Building a minibinder for a cbb3-type cytochrome c oxidase subunit III, one step at a time

The target is the cbb3-type cytochrome c oxidase, subunit III, from Mesorhizobium; the chain used here may be only one domain of it. Enzymes of this family are respiratory oxidases that pass electrons to oxygen.

Target sequence: MLAATALALLISGQLGNTADGKAAFESACGACHKKDGMGVAGLAPPLARADWAKSADPAMRTYLPLVVLNGISGKIVAGGKTFMSAMPPQKQHSDEELAAIAAYVVGTLNPPPAGWTDYTTAEIATLRTEKTDRKALLELRGKLVE

The binder is a minibinder of 66 residues, built from three helices.

Starting binder sequence: SKEDEELLRKVREKMKKLGIEEDYIRAFFKAVRDIKESGNPPAFAMLMRGIRRLLEELEEEEEEAN

Folding the sequences together gives this model.
């Protein structure tokens, strides 16, 4: 009885939280990265099964929020393919919305790392205050993909 | 718009000057056109803001190559 109840709550709760991030992702990101997160050749690298998201480095947790907040432009190689990224800074998202989007991308479109927990609004708020230029983002990306 | 078309023309010329392979250039502009024609003006406006920042990056790379 308790085990079956706990399992049902976990499945329902996780799916409900994931669904909120899914809708936000599709609305905010889907025009360019597509609803399945697979991206568009030449322009938008994939966010599903993404090379950077496979990293076990704890720094992986900051990459996606920083890219969304600060944008990234120029040549990016992802999965051995070249993209000319034109992603502008997107600081218009609330901390709650960005946390939900990032949790969906990292936790659902990709396998989450061991011990992964959902993003908090406080950590998104902290990341929002960081000035992160293209060089810093590319260095972080390079660390994550080797 | 005329401003959008001028921006895209400049980006294409800079990509060519920097030696970006024609296949990548073609894929990039196909993707831009597809988004423009998707009937989502806010998404296209966001893309064009990003492309202006891309032009700035390409101009910086051109200066470093010289």
């Amino acid at each position: 009885m308790l085990a079956a109840t706990a399992l049902a709550l976990l499945i329902s709760g996780q799916l409900g939280n994931t669904a909120d991030g899914k809708a936000a992702f599709e609305s905010a990101c889907g025009a360019c990265h597509k609803k399945d997160g697979m991206g568009v050749a030449g322009l938008a690298p994939p966010l599903a099964r993404a090379d950077w998201a496979k990293s076990a480095d704890p720094a992986m947790r900051t990459y996606l929020p920083l890219v969304v907040l600060n944008g990234i432009s120029g040549k990016i190689v992802a999965g051995g393919k070249t993209f000319m990224s034109a992603m502008p800074p997107q600081k218009q998202h609330s901390d709650e919305e960005l946390a939900a989007i990032a949790a969906y991308v990292v936790g659902t479109l990709n396998p989450p790392p061991a011990g992964w927990t959902d993003y908090t609004t406080a950590e998104i708020a902290t990341l929002r205050t960081e000035k992160t230029d293209r060089k810093a983002l590319l260095e972080l990306r390079g660390k994550l993909v080797e | 718009s005329k401003e959008d078309e001028e921006l895209l023309r400049k980006v294409r010329e800079k990509m060519k000057k920097l030696g970006i392979e024609e296949d990548y250039i073609r894929a990039f502009f196909k993707a831009v056109r597809d988004i423009k024609e998707s009937g989502n003006p806010p998404a296209f406006a966001m893309l064009m803001r990003g492309i202006r920042r891309l032009l700035e990056e390409l101009e910086e790379e051109e200066e470093e190559a010289n």

Every structure described here is a model, and every verdict on binding is a computed prediction, not a laboratory measurement. Whether any of these designs really binds is unknown.

The site on the target is mostly nonpolar. One side is formed by Ala31 and Cys32 on a helix and the loop from Val40 to Leu43. Across from it lie strand residues Lys75, Thr82, Met84 and Ala86, with Ser73 and Gly74 in a nearby loop. Pro88, Pro89 and Gln90 form another edge, and Arg134 adds a positive charge.

In the starting model, the binder's first helix placed Met15 against the target's Met84. On its second helix, Tyr24 met Thr82, Phe28 covered Leu43 and Met84, Ala31 sat against Val40 and Leu43, and Ile35 reached Cys32. The third helix set Met46 and Arg53 along the prolines, Leu47 against Leu43, and Leu54 against Gly74 and Met84. Glu57 formed a salt bridge with Arg134. Each step below is compared with the running best, the design that later edits build on.

The first step changed arginine 49 to glutamate. This residue is on the binder's third helix, where the arginine only grazed the target's Pro88.

The predicted effect was neutral, and the running best stayed as it was. Glu49 rested more firmly against Pro88, but proline carries no charge, which may be why reversing the charge mattered so little.

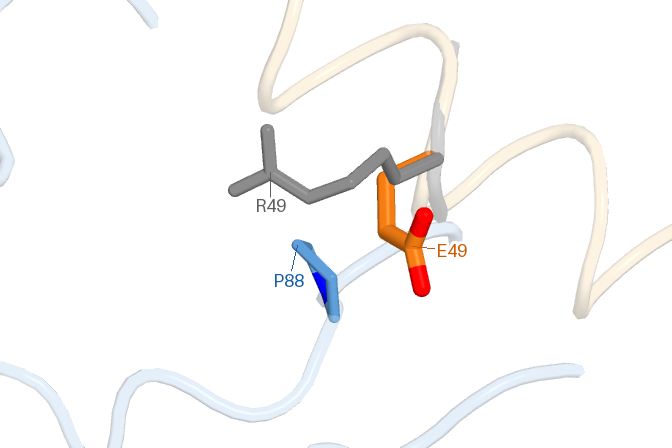
Arginine 49 to glutamate in close-up, with the old side chain gray, the new one orange and the target's Pro88 blue. Throughout, dashed lines are the polar contacts of just the one model drawn; only those that persist from model to model count as bonds in the text.

Next came tyrosine 24 to aspartate, on the second helix. The tyrosine lay against the target's Thr82.

The predicted effect was strongly positive, and the edit was carried forward. Asp24 still touched Thr82, and Leu54 picked up a contact with Ser73. A small, charged side chain may suit the polar threonine better than a bulky ring, though the contacts alone don't explain so large a gain.

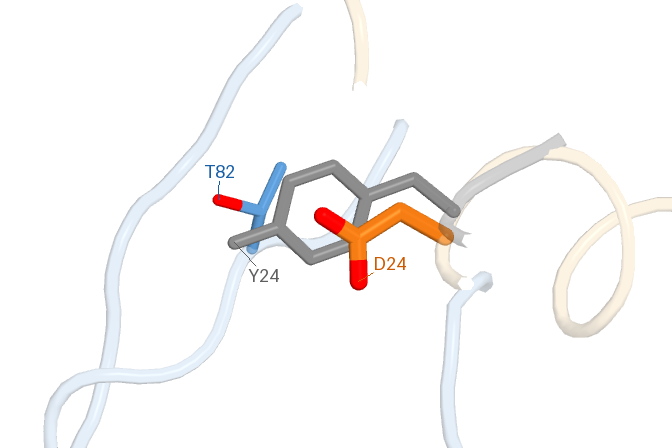
Tyrosine 24 to aspartate, beside the target's Thr82.

The following step took isoleucine 20 to phenylalanine. Residue 20 is in the loop between the first two helices, and the isoleucine touched the target's Met84.

This time the predicted effect was neutral, so isoleucine remained. Phe20 spread over Lys75, Thr82, Phe83 and Met84, and Glu57 gained a hydrogen bond to Ser73. Meanwhile Asp24 lost Thr82, and Leu54 lost Gly74 and Ala86. The losses may have offset the wider aromatic contact.

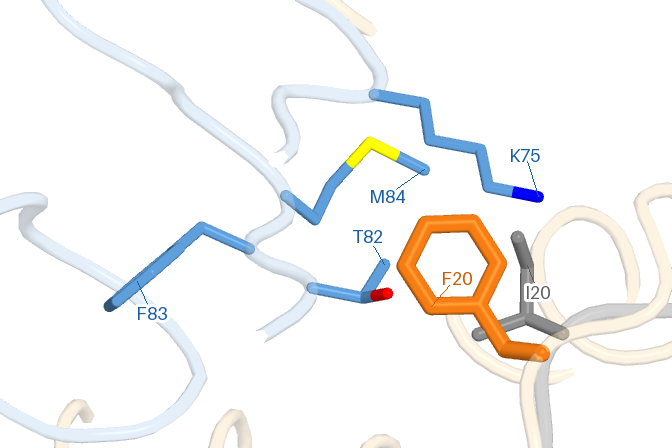
Isoleucine 20 to phenylalanine, with the target's Lys75, Thr82, Phe83 and Met84.

Two edits were then made together: isoleucine 35 to valine on the second helix, and glutamate 57 to glutamine on the third. Ile35 had been against the target's Cys32, while Glu57 held its salt bridge with Arg134.

The predicted effect was positive, and both edits joined the running best. Val35 only brushed Ala31 and Cys32. Gln57 lost the salt bridge but lay against both Ser73 and Arg134, and Leu54 let go of Ser73. An uncharged polar side chain can suit both of those neighbors, but the pair was not separated, so neither edit can claim the gain.

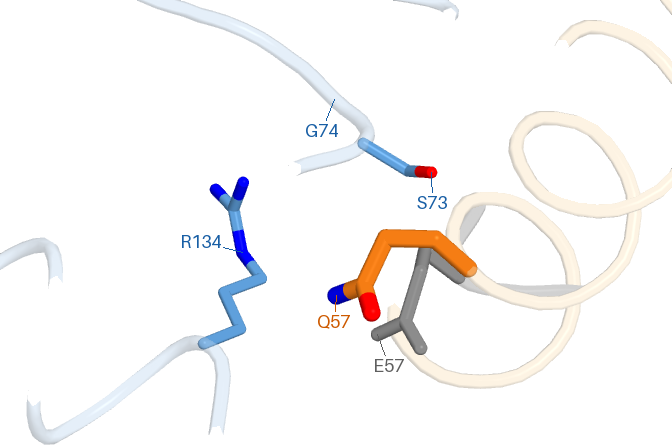
Glutamate 57 to glutamine, with the target's Ser73, Gly74 and Arg134.

Four edits made up the next step: alanine 27 to isoleucine, glycine 50 to leucine, isoleucine 51 to leucine and glutamine 57 to leucine. Ala27 sat against the target's Ala41. Gly50 skimmed Ser73, Ala86 and Pro88, Ile51 skimmed Ala86, and Gln57 met Ser73 and Arg134.

The predicted effect was strongly negative, and all four were dropped. The model no longer placed the binder with confidence, so no new contacts can be read. Added bulk at Ala27 and Gly50 may have crowded close surfaces, but the edits were not tested apart.

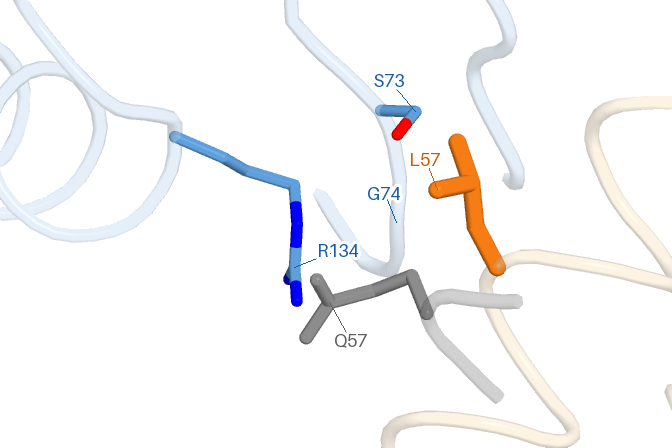
Glutamine 57 to leucine, with the target's Ser73, Gly74 and Arg134.

Another group followed: alanine 31 to aspartate, methionine 46 to isoleucine, leucine 47 to valine and leucine 54 to tyrosine. Ala31 touched the target's Val40 and Leu43, Met46 lay on Pro88 and Gln90, Leu47 met Leu43, and Leu54 reached Gly74, Met84 and Ala86.

Again the predicted effect was strongly negative, and the running best was kept. The binding pose became uncertain, leaving no dependable contacts to compare. A charge at residue 31 would face nonpolar Val40 and Leu43, a plausible part of the problem.

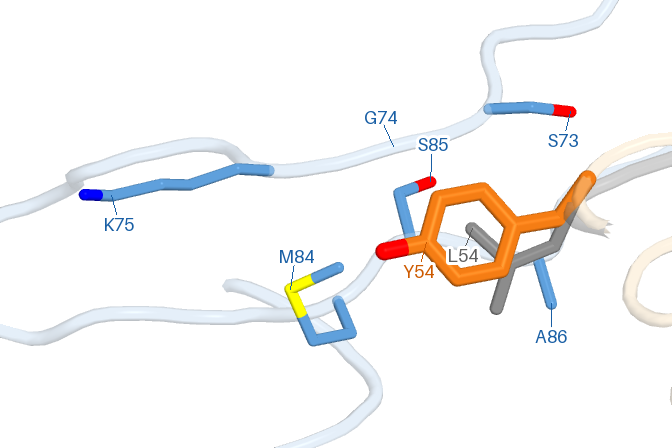
Leucine 54 to tyrosine, laid onto the earlier design's pose, with the target's Ser73, Gly74, Lys75, Met84, Ser85 and Ala86.

The next four edits were glycine 19 to glutamate, aspartate 24 to glutamate, arginine 49 to alanine and glutamine 57 to glutamate. Gly19 had no steady contact with the target. Asp24 touched Thr82, Arg49 grazed Pro88, and Gln57 lay on Ser73 and Arg134.

Strongly negative was the predicted effect, and none of the edits was kept. Yet Glu24 gained a hydrogen bond to Thr82, Glu57 restored the salt bridge with Arg134, and Leu58 reached Met84. Ala49 still grazed Pro88, while Arg53 lost it. The contacts don't explain such a large drop; they do show that an added salt bridge was not enough to prevent it.

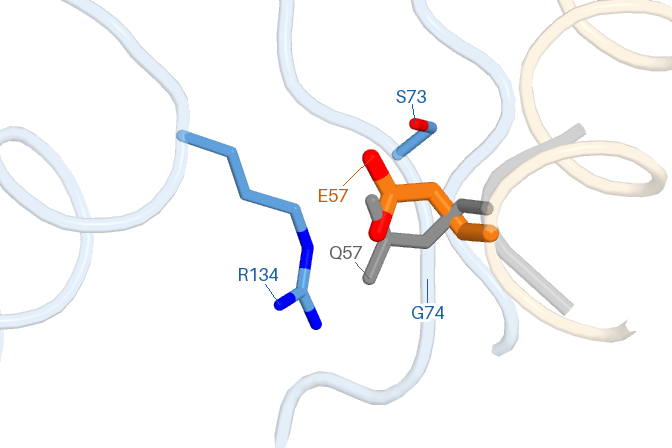
Glutamine 57 to glutamate, with the target's Ser73, Gly74 and Arg134.

Methionine 15 to isoleucine, phenylalanine 28 to leucine, asparagine 40 to serine and glutamine 57 to methionine came next. Met15 was on the target's Met84, and Phe28 covered Gly42, Leu43 and Met84. Asn40 brushed Ala31, and Gln57 met Ser73 and Arg134.

The predicted effect was strongly negative, so the running best did not move. The model could not settle on a pose for the variant. Leucine lacks the flat aromatic ring of Phe28, which may have weakened cover over Leu43 and Met84, but three other edits changed alongside it.

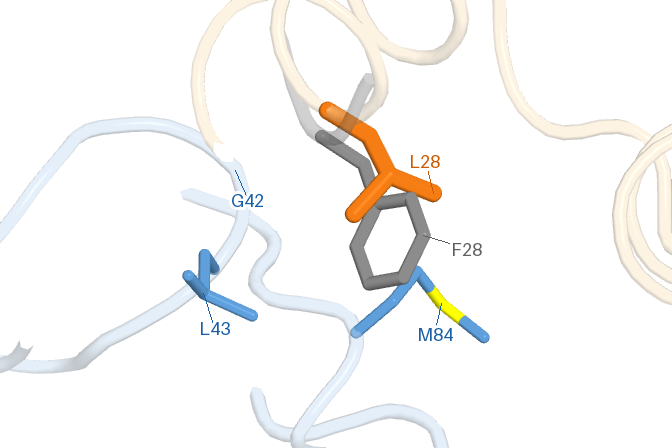
Phenylalanine 28 to leucine, laid onto the earlier design's pose, with the target's Gly42, Leu43 and Met84.

A single edit came next, glutamate 63 to alanine, near the end of the third helix. The glutamate had no steady contact with the target.

The predicted effect was neutral, and glutamate stayed. Ala63 made no steady contact either, which fits a position away from the interface.

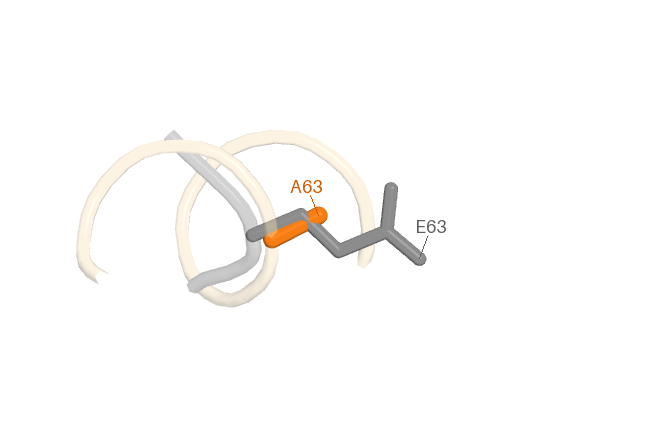
Glutamate 63 to alanine, with no target residue close enough to be drawn.

The next step combined alanine 31 to leucine, glycine 50 to glutamate, isoleucine 51 to threonine and leucine 54 to phenylalanine. Ala31 sat on the target's Val40 and Leu43. Gly50 and Ile51 made only light contacts around Ala86, with Gly50 also near Ser73 and Pro88. Leu54 lay against Gly74, Met84 and Ala86.

The predicted effect was strongly negative, and the group was set aside. No trustworthy pose came out of the modelling. Larger side chains at residues 31, 50 and 54 may not fit the room available, although this step cannot say which one mattered.

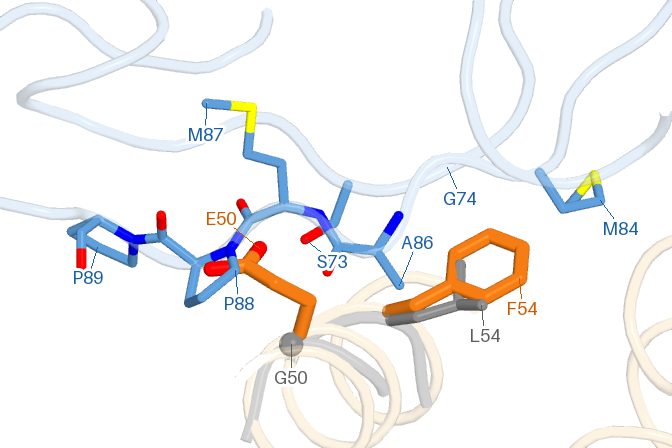
Leucine 54 to phenylalanine and glycine 50 to glutamate, laid onto the earlier design's pose, with the target's Ser73, Gly74, Met84, Ala86, Met87, Pro88 and Pro89.

Arginine 49 to glutamate then returned, paired with isoleucine 51 to valine. Arg49 grazed the target's Pro88, and Ile51 grazed Ala86.

The predicted effect was neutral, and the running best was unchanged. Both new side chains kept the same light contacts. Isoleucine and valine are similar nonpolar residues, so a small difference there is unsurprising.

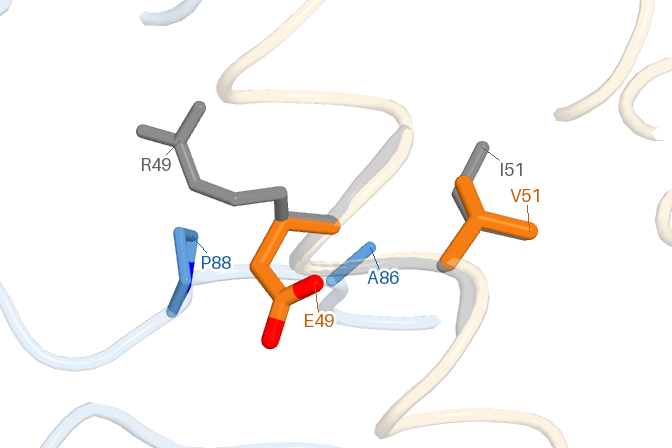
Arginine 49 to glutamate and isoleucine 51 to valine, with the target's Ala86 and Pro88.

Next, phenylalanine 28 became leucine, methionine 46 leucine, leucine 54 phenylalanine and leucine 58 phenylalanine. Phe28 covered the target's Gly42, Leu43 and Met84; Met46 lay on Pro88 and Gln90; Leu54 touched Gly74, Met84 and Ala86; and Leu58 only skimmed Met84.

The predicted effect was strongly negative, and these edits went no further. The interface could not be modelled with confidence. Moving aromatic bulk from residue 28 to residues 54 and 58 may have upset the fit, though all the new side chains are nonpolar.

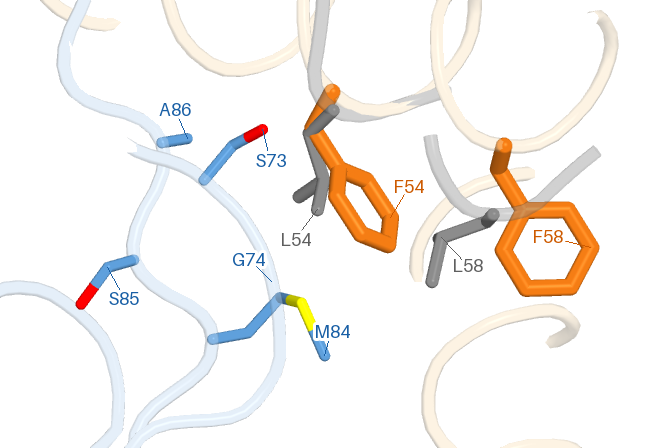
Leucine 54 to phenylalanine and leucine 58 to phenylalanine, with the target's Ser73, Gly74, Met84, Ser85 and Ala86.

Four more edits were tried together: phenylalanine 28 to tyrosine, alanine 31 to methionine, leucine 47 to alanine and arginine 53 to phenylalanine. Phe28 and Ala31 shared the target's Leu43 with Leu47, while Arg53 lay along Pro88 and Pro89.

Once more the predicted effect was strongly negative, and the running best stood. The variant had no reliable pose. Alanine at residue 47 offers much less nonpolar surface to Leu43, one possible reason among several.

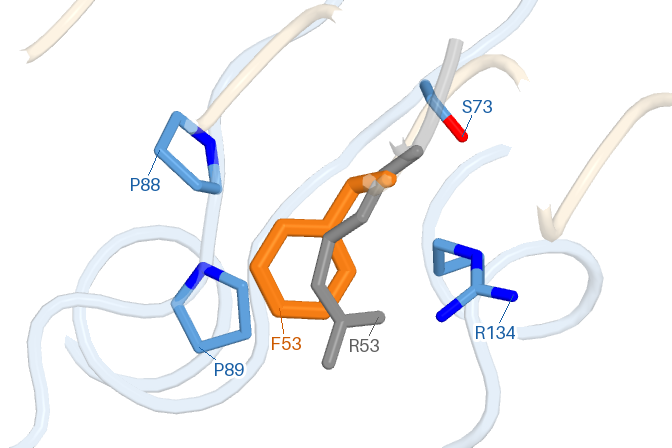
Arginine 53 to phenylalanine, with the target's Ser73, Pro88, Pro89 and Arg134.

The next group was methionine 15 to alanine, isoleucine 20 to phenylalanine, serine 38 to glycine and isoleucine 51 to valine. Met15 and Ile20 both touched the target's Met84, Ile51 grazed Ala86, and Ser38 had no steady contact.

The predicted effect was positive, and all four edits entered the running best. Ala15 still touched Met84, while Phe20 covered Lys75, Thr82 and Met84. Shrinking residue 15 may have left room for the larger ring at residue 20, but the gain belongs to the group.

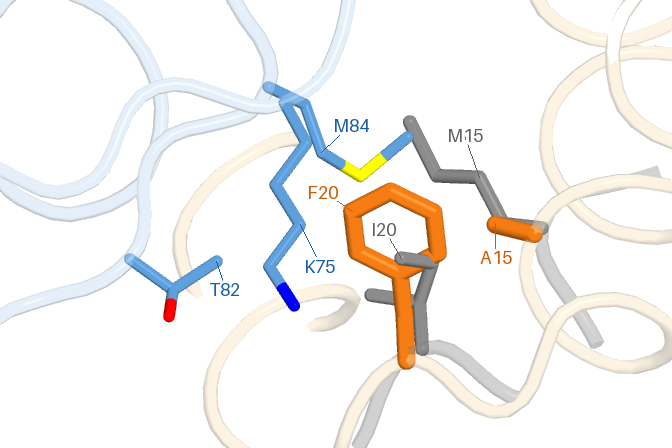
Isoleucine 20 to phenylalanine and methionine 15 to alanine, with the target's Lys75, Thr82 and Met84.

Charged positions were edited next: glutamate 3 to alanine, aspartate 34 to glutamate, arginine 49 to glutamate and arginine 52 to glutamine. Only Arg49 was near the target, grazing Pro88.

The predicted effect was positive, and the running best took on all four. Glu49 rested more fully on Pro88; the other three still had no steady contact. Since arginine 49 to glutamate had been neutral alone, that contact is a thin explanation, and the source of the gain remains open.

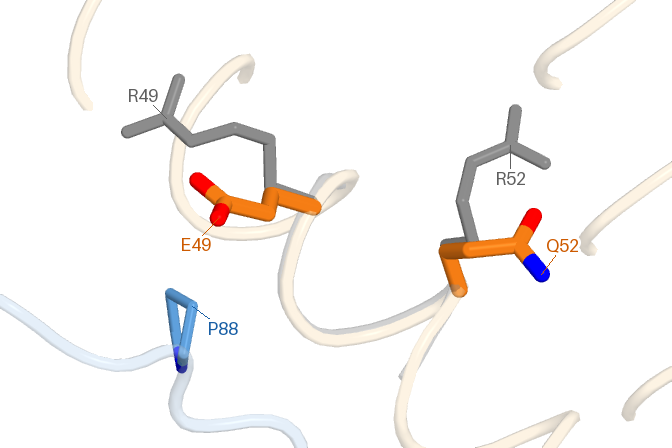
Arginine 49 to glutamate and arginine 52 to glutamine, with the target's Pro88.

A single edit then changed phenylalanine 20 to alanine. The ring was resting on the target's Lys75, Thr82 and Met84.

The predicted effect was strongly negative, and phenylalanine was kept. Ala20 had no steady contact with the target, and Leu54 also lost Gly74. Here the likely reason is simple: alanine is too small to replace the ring's broad nonpolar surface.

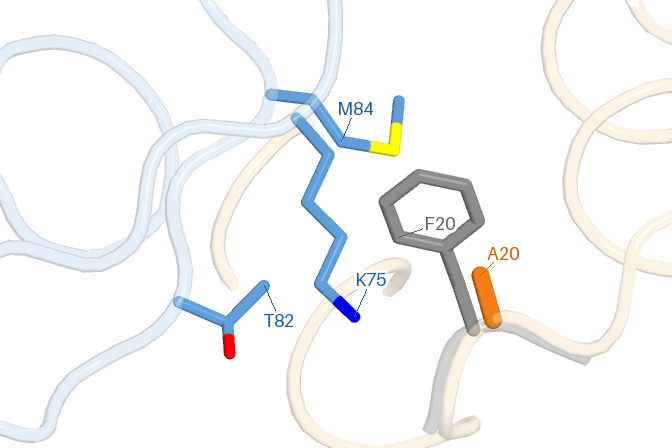
Phenylalanine 20 to alanine, with the target's Lys75, Thr82 and Met84.

The next step joined alanine 15 to methionine, aspartate 24 to alanine, alanine 31 to serine and glutamate 49 to proline. Ala15 touched the target's Met84, Asp24 met Thr82, Ala31 lay on Val40 and Leu43, and Glu49 rested on Pro88.

The predicted effect was strongly negative, and the running best was left alone. Met15, Ala24 and Ser31 kept their contacts, Ser31 added a hydrogen bond to the backbone of Ala41, and Val32 reached Leu43. However, Pro49 lost Pro88, as did Arg53, and Phe20 lost Thr82. Proline tends to disrupt helices, so residue 49 is a reasonable suspect, not a proven one.

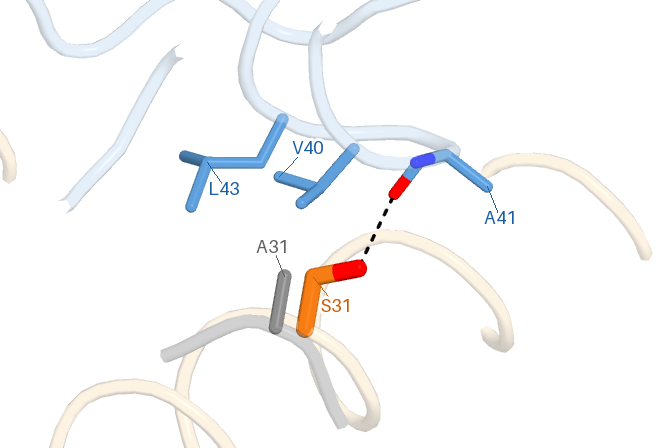
Alanine 31 to serine, with the target's Val40, Ala41 and Leu43.

Alanine 27 to glycine, alanine 31 to serine, arginine 53 to lysine and leucine 58 to lysine followed. Ala27 sat on the target's Ala41, Ala31 on Val40 and Leu43, and Arg53 on Pro88 and Pro89, while Leu58 skimmed Met84.

The predicted effect was strongly negative, and none was carried forward. Ser31 again bonded to Ala41's backbone, and Gln57 gained a hydrogen bond to Ser73. Against that, Gly27 touched only lightly, Lys53 lost Pro88, Lys58 lost Met84, Leu54 lost Gly74 and Ala86, and Glu61 lost its salt bridge with Arg134. The new polar contacts apparently did not make up for these losses.

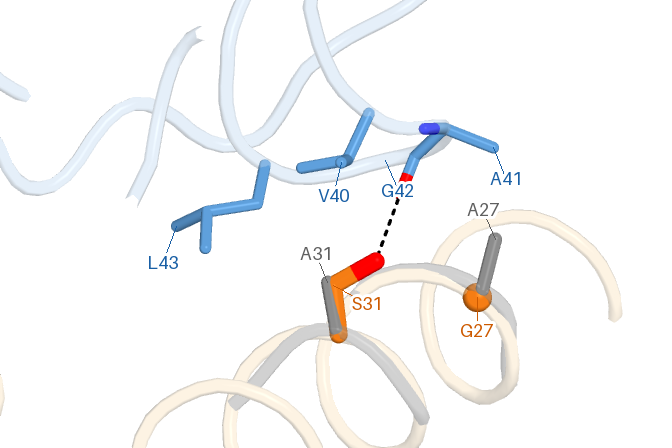
Alanine 31 to serine and alanine 27 to glycine, with the target's Val40, Ala41, Gly42 and Leu43.

Isoleucine 25 to valine was another single edit on the second helix. The isoleucine only brushed the target's Met84.

The predicted effect was neutral, and isoleucine stayed. Val25 made the same light contact, as expected from a slightly smaller nonpolar side chain.

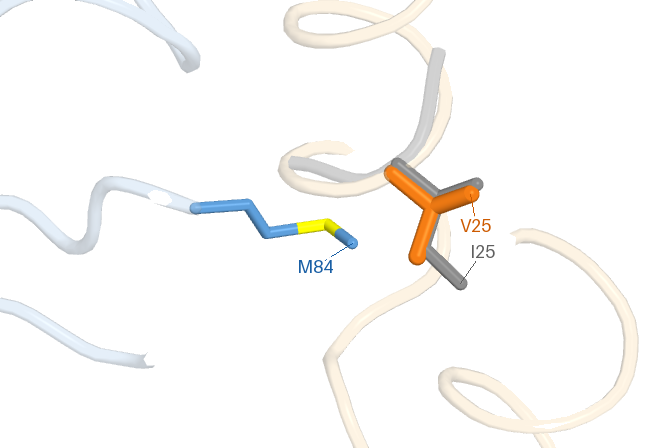
Isoleucine 25 to valine, with the target's Met84.

The overall best is therefore the design reached when glutamate 49 was carried forward with its three companions. Its predicted gain over the start is large, and its interface is modelled with confidence.

Final binder sequence: SKADEELLRKVREKAKKLGFEEDDIRAFFKAVREVKEGGNPPAFAMLMEGVQRLLEQLEEEEEEAN

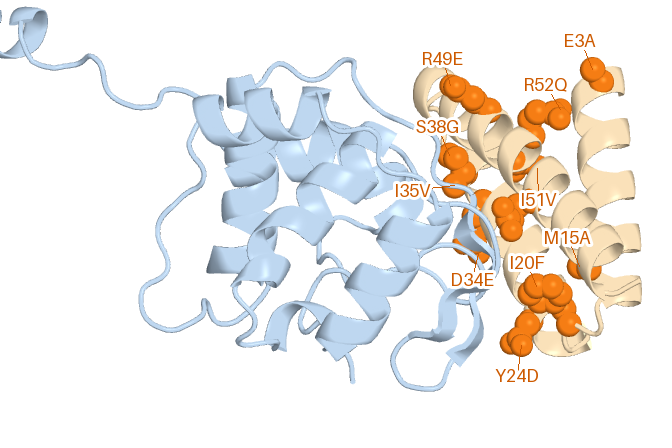
The whole final complex, with the target pale blue, the binder pale orange and the side chains that differ from the start shown as orange spheres.

What the predictions favor is a snug, mostly nonpolar binder with polar groups at a few chosen places. The clearest evidence comes from single edits. Residue 24 favors aspartate over tyrosine beside the target's Thr82. Residue 20 favors a phenylalanine across Lys75, Thr82 and Met84 in the final setting, where alanine was much worse; the same ring was neutral in an earlier one, so its value depends on its surroundings.

Other lessons rest on grouped edits and are less certain. Alanine at residues 27 and 31 suits the tight surface around Val40, Ala41 and Leu43; every group that changed either one did badly, even when serine added a hydrogen bond. Phe28, Met46, Leu47 and Leu54 supply nonpolar cover, and no group replacing any of them improved the prediction. Arg53 belongs along Pro88 and Pro89. Near Arg134, the final design pairs Gln57 with a salt bridge from Glu61, and restoring glutamate at residue 57 did not help in its group.

Residue 49 accepts arginine or glutamate with little change, and residues 25 and 63 also tolerated their single edits. The things to avoid are losing the ring at residue 20, crowding the small alanines, and counting a new hydrogen bond or salt bridge as a gain when the surrounding nonpolar fit may suffer.